Nanobody design against dimethyladenosine transferase

The target is dimethyladenosine transferase from Sulfolobaceae, possibly one domain of it: MNYSQNFLVDQEIISRIVGYASELRPLIEIGCGKGNLSRFLNPDVCIELDSRLLPFLSQYNPVQGDARKLPVSRGQIVSSLPYSITSDFFVEVSRLDSFPRLLLVLQEDFVNKILDYPTFLSFLLNYYYRISELMVIPPKAFRPVPKVFSSLVLLERRRNYNEIVTEIIKCLSSYRNKTLKNASQLCGLSSTETRRVRDFKPWMVTELLGSVGISSA

The starting nanobody, numbered sequentially along its chain, is: QVQLQESGGGLVQAGGSLRLSCAASERNYDIRYMGWFRQGPGKEREFAAAIRQYAPATYYADSVKGRFTISRDNDKNTVYLQMNSLKPDDTAVYYCAANLLRPQGGYDTPELYDYWGQGTQVTVSS

Predicted starting complex, target first:
Amino acid sequence: MNYSQNFLVDQEIISRIVGYASELRPLIEIGCGKGNLSRFLNPDVCIELDSRLLPFLSQYNPVQGDARKLPVSRGQIVSSLPYSITSDFFVEVSRLDSFPRLLLVLQEDFVNKILDYPTFLSFLLNYYYRISELMVIPPKAFRPVPKVFSSLVLLERRRNYNEIVTEIIKCLSSYRNKTLKNASQLCGLSSTETRRVRDFKPWMVTELLGSVGISSA
Amino acid sequence: QVQLQESGGGLVQAGGSLRLSCAASERNYDIRYMGWFRQGPGKEREFAAAIRQYAPATYYADSVKGRFTISRDNDKNTVYLQMNSLKPDDTAVYYCAANLLRPQGGYDTPELYDYWGQGTQVTVSS
Repeated sequence: MNYSQNFLVDQEIISRIVGYASELRPLIEIGCGKGNLSRFLNPDVCIELDSRLLPFLSQYNPVQGDARKLPVSRGQIVSSLPYSITSDFFVEVSRLDSFPRLLLVLQEDFVNKILDYPTFLSFLLNYYYRISELMVIPPKAFRPVPKVFSSLVLLERRRNYNEIVTEIIKCLSSYRNKTLKNASQLCGLSSTETRRVRDFKPWMVTELLGSVGISSA
Repeated sequence: QVQLQESGGGLVQAGGSLRLSCAASERNYDIRYMGWFRQGPGKEREFAAAIRQYAPATYYADSVKGRFTISRDNDKNTVYLQMNSLKPDDTAVYYCAANLLRPQGGYDTPELYDYWGQGTQVTVSS
């Protein structure tokens, strides 16, 4: 695992991020680094994988941990997630009803994927969360300077976990090039819809599910 | 406030090419997509192409895919639409638009775009 990462240093960007955090407690910060954001967020728990950073975090109740196996049970999550673990994090947290608000700094490539590309992950996230892109963060806001832009994204939980619906999303997504009529038959469902699974945008996941007889609330 | 100015429209013979430009008045990091929409005679405004501002992603309507190419020049705050193999059915007013702070993937939905140019006429003669 790479324990080094790009740290937010731009004070205006940090201030704006803090302004988007709600009063919901506990406030969990993941990947606190040297505490640049923590000193203004005042998190109740700080989760950091890199033990070399823990001395900088003593006042934020640091826990050495991996975001993909959360050592906390509830709360608002604020984080700058490494690209390499972001998909695994989202699969894990989508199974958990007790994290109603995720305020995340994500790479623009990942954000584009979850908003525009019909995949298991993008359908999964659009089903369980309302997704809002709040601002674009230029590379110069970090040290060291990354090669790509980031965005601040808010995910607000909108549905309780449902294993049956999740497995349906997973099955249909694996047949993205087939018509929904054909994909539904392969997944043990029925549909007359002639558009392909990939023709549904990620935010149309409830329409996709409705076309195979799954009601969404 | 972002102002958008289109240019490059005109009259062209079928099979010909045009390049449209859309200059934004300022750089705006809150822009997610720049898009081109068109409205033909007696028709509703329809999506033609869009580009994600800070990622290498482009999107096209099926009716223009393979013939139109959207691109951008970040230094000039300008988006381009290269239109090749033009047909009389491409005749329309072409509008440039910018989508700000939009959570959904609505690159092809005109109601989700916040700023619009005045439009430039493209006429394709047979």

All structures and outcomes here are computed predictions, not measurements.

Step 1. With R102Q, P103R, P110E and L112Q in CDR3, predicted affinity rises. Arg102 only grazes target Glu133, whereas Gln102 forms a backbone-to-backbone hydrogen bond with it and rests against Leu134. Position 103 gives up its light contact with target Ile131 and Ser132, and positions 110 and 112 stay clear of the target. No single edit can be credited, and all four enter the running best.

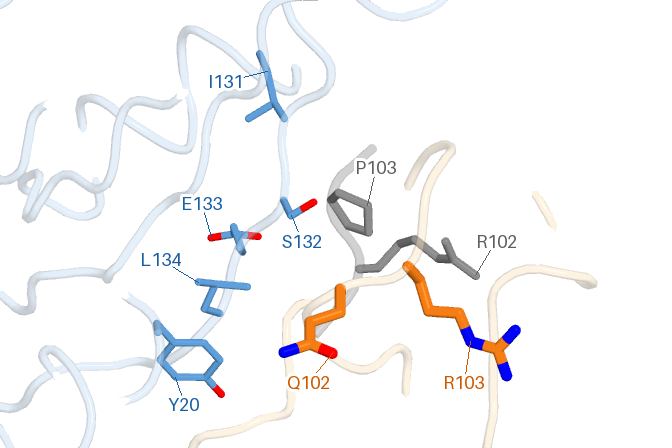
R102Q and P103R near target Glu133 and Leu134, with old side chains gray, new ones orange and target residues blue. These views use one predicted model apiece and draw its polar contacts as dashes; a bond that most other predictions lack is treated as absent in the text.

Step 2. Y59F in CDR2 is computed to be unfavorable. Tyr59 hydrogen-bonds to target Asn112 and Asp116, while phenylalanine only lies against Asp116 and Tyr117. The missing hydroxyl probably explains the loss, so Tyr59 stays.

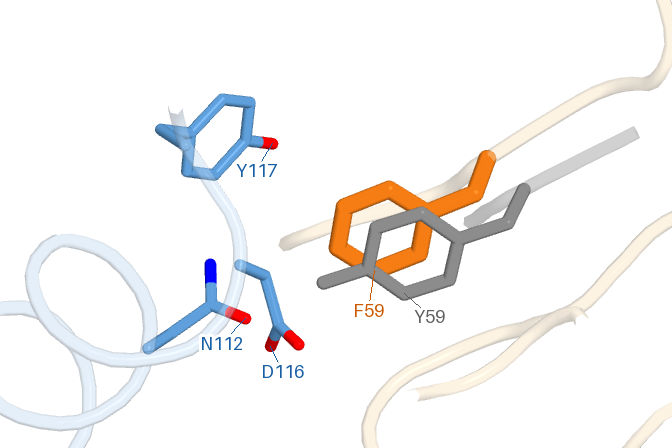
Y59F beside target Asn112, Asp116 and Tyr117.

Step 3. L101I in CDR3 leaves predicted binding unchanged. Both hydrophobic isomers sit against target Glu133 and Met135. Binder Arg32 gains a salt bridge to target Glu108 while Gln102 loses its backbone hydrogen bond, perhaps an even trade. The edit is not kept.

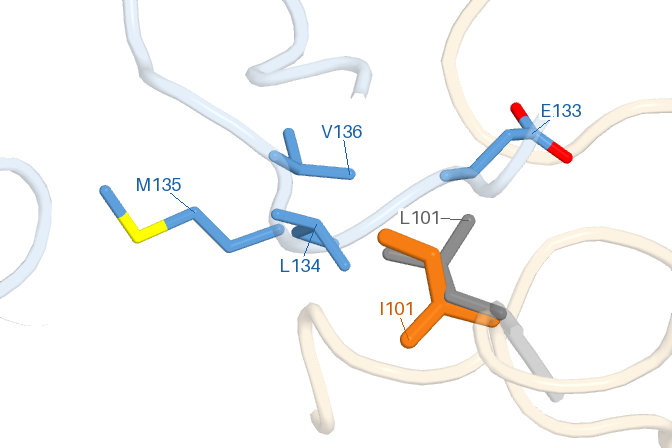
L101I beside target Glu133 and Met135.

Step 4. Y29H in CDR1 is predicted to be harmless. The smaller ring only brushes target Val136, where tyrosine rests more fully, and binder Tyr54 picks up contact with target Glu108. The tyrosine seems dispensable but remains in the running best.

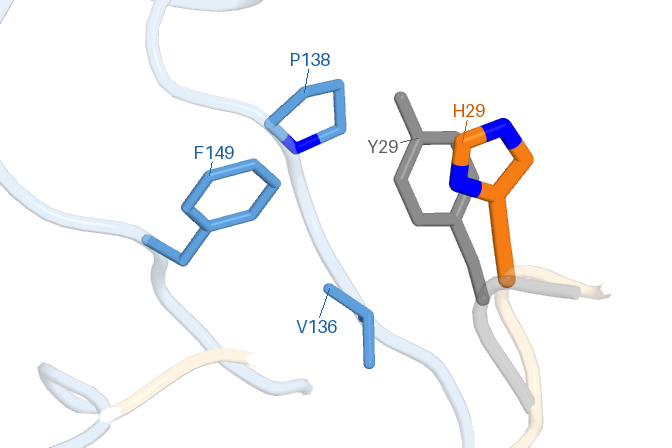
Y29H near target Val136, Pro138 and Phe149.

Step 5. Pairing Y29Q with Y59F is expected to reduce affinity. Gln29 makes only glancing contact with target Val136 and Pro138, and Phe59 again lacks the hydrogen bonds to Asn112 and Asp116. Y59F alone is unfavorable, so it could account for the result. Neither edit is kept.

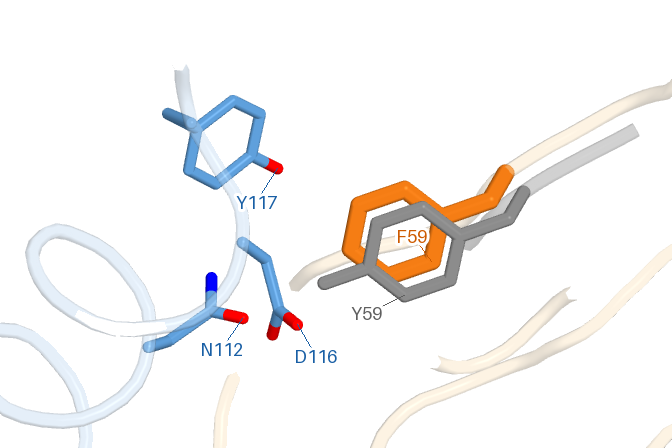
Y59F with target Asn112, Asp116 and Tyr117.

Step 6. Y33N in CDR1 makes no appreciable difference to predicted affinity. The shorter asparagine loses the hydrogen bond to target Asp116, but the binder's Gly106 backbone forms one instead, and Arg52 adds one to target Asn112. These may compensate. Tyr33 is retained.

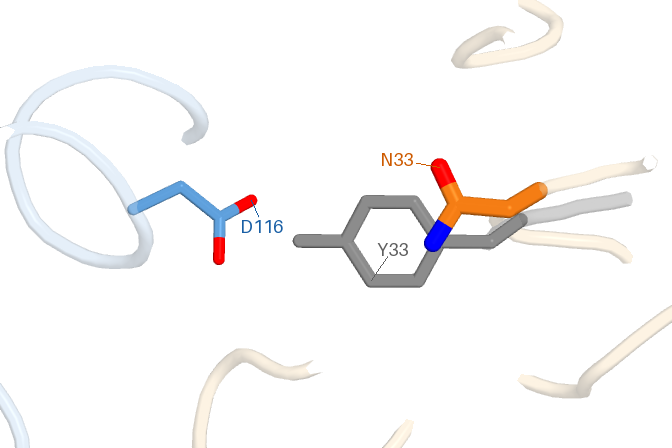
Y33N beside target Asp116.

Step 7. With Y29R, Y33F, Y54V and Y59F together, predicted affinity falls sharply. The binder can no longer be placed reliably, so its new contacts are unknown. The edits remove hydroxyls that bond to target Asp116, along with rings that cover Val136 and Phe149. The blame cannot be divided, and the set is discarded.

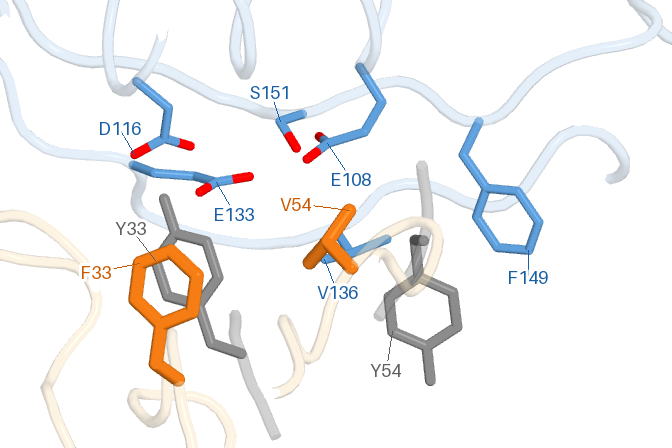
Y54V and Y33F with target Asp116, Val136 and Phe149 among the surrounding residues.

Step 8. R52K with Y59F, both in CDR2, is computed to be strongly unfavorable, and no dependable binding geometry emerges. Arg52 in the running best forms salt bridges with target Glu108 and Glu133. Lysine keeps the charge but lacks the broad guanidinium group suited to spanning both. The drop exceeds that of Y59F alone, suggesting that Arg52 matters, at least when the Tyr59 hydroxyl is absent. Both edits are dropped.

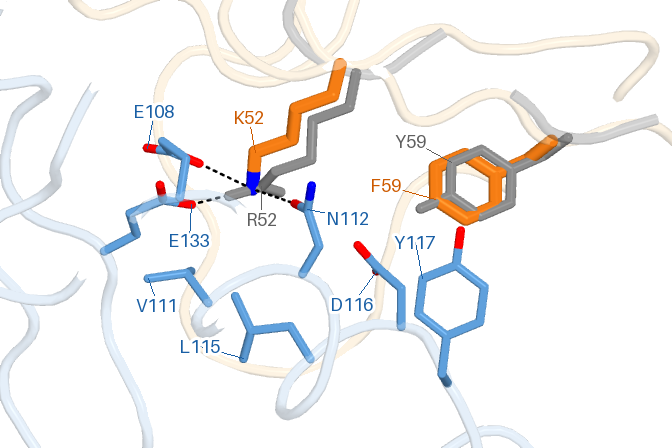
R52K and Y59F near target Glu108, Asn112, Asp116 and Glu133.

Step 9. Q102R and E110P restore two starting CDR3 residues, and predicted binding is unchanged. Arg102 gives up the backbone hydrogen bond to target Glu133 and the contact with Leu134, while position 110 remains off the interface. This points to P103R or L112Q as the source of the gain in step 1, though the contacts do not show how. The running best keeps Gln102 and Glu110.

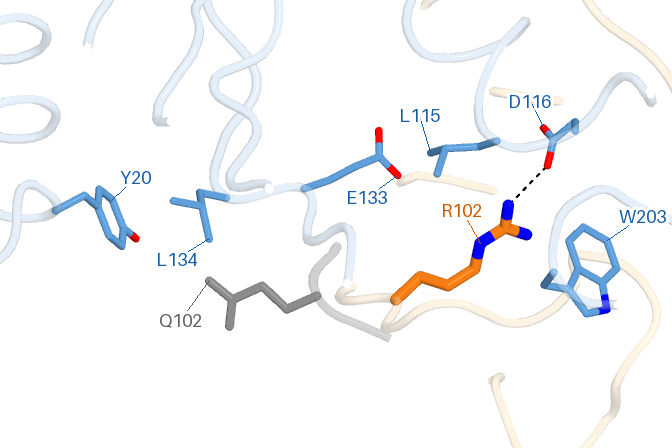
Q102R near target Glu133 and Leu134.

Step 10. Y29F, Y54L, Y59F and Y107G, spread over all three CDRs, greatly reduce predicted binding. The complex is too uncertain to read new contacts from. Glycine removes a side chain that lies against target Asp116 and Trp203 and hydrogen-bonds to Lys201, plausibly compounding the cost of Y59F. None of the edits is carried forward.

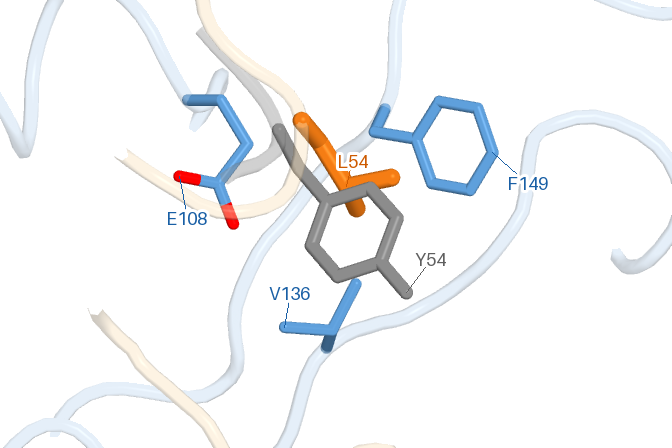
Y54L near target Glu108, Val136 and Phe149.

Step 11. Q53M and P56A in CDR2 are expected to enhance affinity. Met53 just reaches target Glu108, and Ala56 skims Asp109 as the proline does. Elsewhere, binder Arg32 gains a salt bridge to target Glu108 and Tyr29 meets Pro138, while Leu101 and Gln102 lose contacts with the Glu133 strand. Removing the proline may let the loop settle differently, but neither edit is tested alone. Both join the running best.

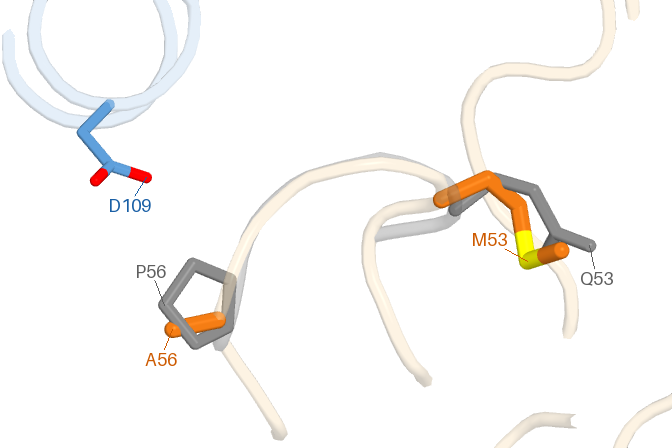
P56A and Q53M with target Asp109.

Step 12. Predicted affinity holds steady with Y29F in CDR1. Tyr29 lies against target Val136, Pro138 and Phe149, whereas phenylalanine keeps only a faint contact with Val136. As in step 4, these contacts appear to contribute little. The edit is not adopted.

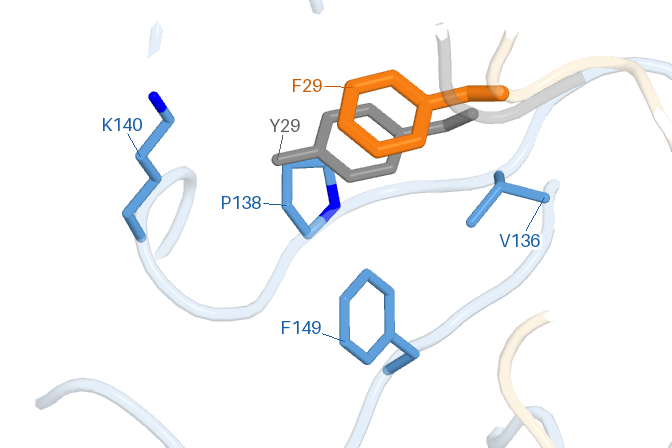
Y29F near target Val136, Pro138 and Phe149.

Step 13. G105L with D108Y in CDR3 is predicted to be very harmful. Gly105 lightly touches target Leu115, Asp116 and Trp203, but leucine grazes only Trp203. Binder position 108 trades an acid near target Lys201 for a ring against Trp203. Added bulk, lost glycine flexibility or lost charge pairing could each be responsible, and both edits are rejected.

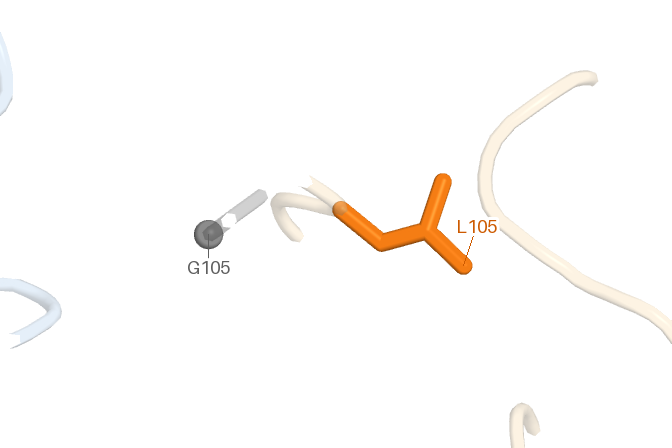
G105L, with the old binder laid onto the new pose and no target residue close enough to draw.

Step 14. Predicted affinity falls with Y107L in CDR3. Tyr107 rests on target Asp116 and hydrogen-bonds to Lys201, while leucine makes no lasting contact. The site seems to need the reach or polar tip of tyrosine, which stays.

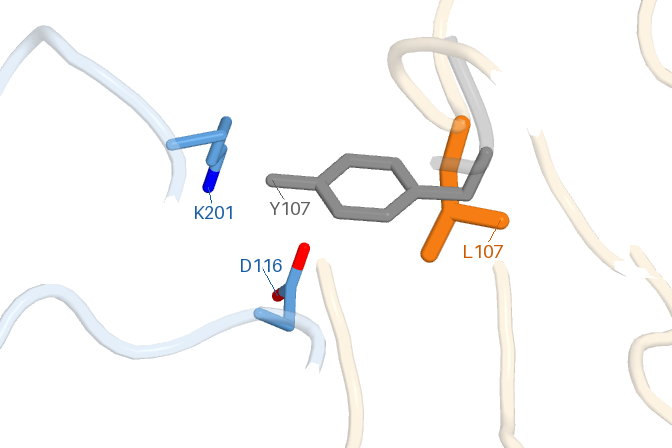
Y107L near target Asp116 and Lys201.

Step 15. N99W and L100G, early in CDR3, improve predicted binding. Neither position engages the target before or after. However, binder Arg103 now lies against target Leu115 and forms a salt bridge with Asp116, and Tyr107 gains contact with Trp203 while losing its bond to Lys201. The pair probably acts by reshaping the loop, and both edits are kept.

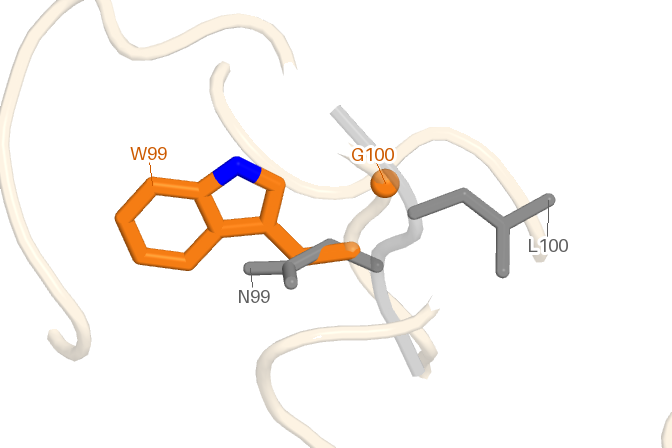
N99W and L100G, with no target residue close enough to draw.

Step 16. Y54V in CDR2 is computed to be favorable. Valine keeps the contacts with target Val136 and Phe149 and adds Glu108, while neighboring binder Ala55 settles against target Asn112. A compact hydrophobic side chain may let the loop sit closer. The edit is kept, and the result suggests that the loss in step 7 arises from the other edits or from that combination.

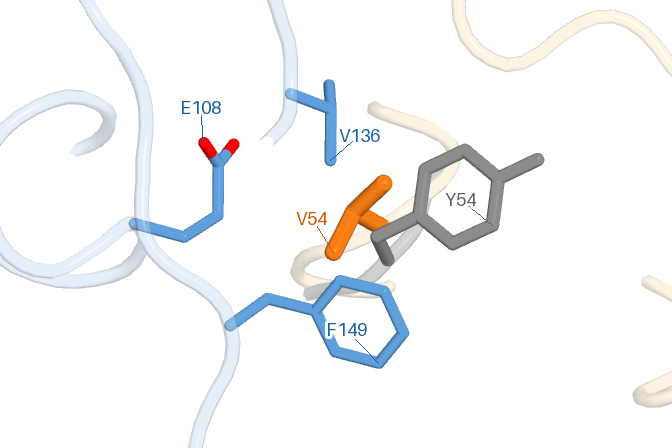
Y54V beside target Glu108, Val136 and Phe149.

Step 17. With R32K in CDR1 and R103P in CDR3, predicted binding is reduced. Lys32 still touches target Glu133 but loses the salt bridge and the contacts with Met135 and Val136. Pro103 only brushes target Ile131 and Ser132, forfeiting the arginine's salt bridge to Asp116 and hydrogen bond to the Leu115 backbone. Either loss could explain the result, and both arginines stay.

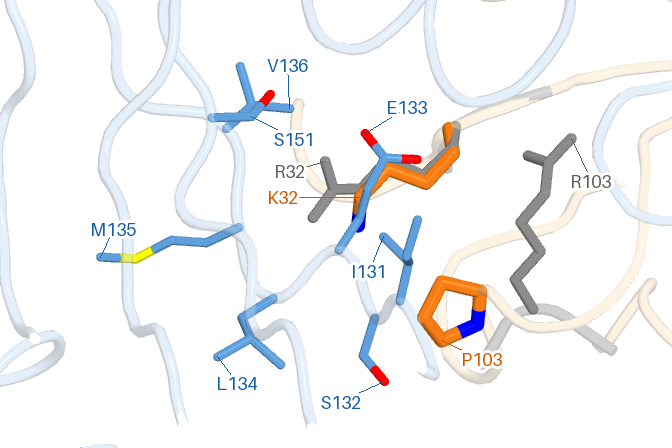
R32K and R103P near target Ile131, Ser132, Glu133, Met135 and Val136.

The best design is that of step 16, with a confidently modelled interface and much better predicted binding than the start. It carries Q53M, Y54V, P56A, N99W, L100G, R102Q, P103R, P110E and L112Q.

Its sequence is: QVQLQESGGGLVQAGGSLRLSCAASERNYDIRYMGWFRQGPGKEREFAAAIRMVAAATYYADSVKGRFTISRDNDKNTVYLQMNSLKPDDTAVYYCAAWGLQRQGGYDTEEQYDYWGQGTQVTVSS

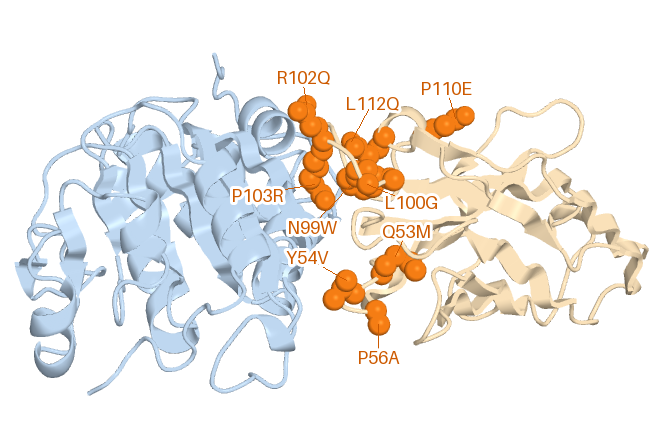
The final complex, with the target pale blue, the binder pale orange and side chains that differ from the start as orange spheres.

Against this target, the predictions favor arginines and tyrosines around the acidic residues. Binder Arg52 spans target Glu108 and Glu133, Arg32 pairs with Glu133, and Arg103 pairs with Asp116, though each arginine is tested only alongside other edits. The clearest requirements are binder Tyr59, hydrogen-bonding to target Asn112 and Asp116, and Tyr107, lying against Asp116 and Trp203. At binder position 54, compact valine is preferred to tyrosine against target Val136 and Phe149.

The predictions also favor the binder pairs Met53 with Ala56 and Trp99 with Gly100, probably for their effect on loop shape. Positions 29, 33, 101, 102 and 110 tolerate some change. They argue against removing the Tyr59 hydroxyl, replacing Tyr107 with leucine, relying on lysine in place of the interface arginines, or adding bulk at binder positions 105 and 108 together.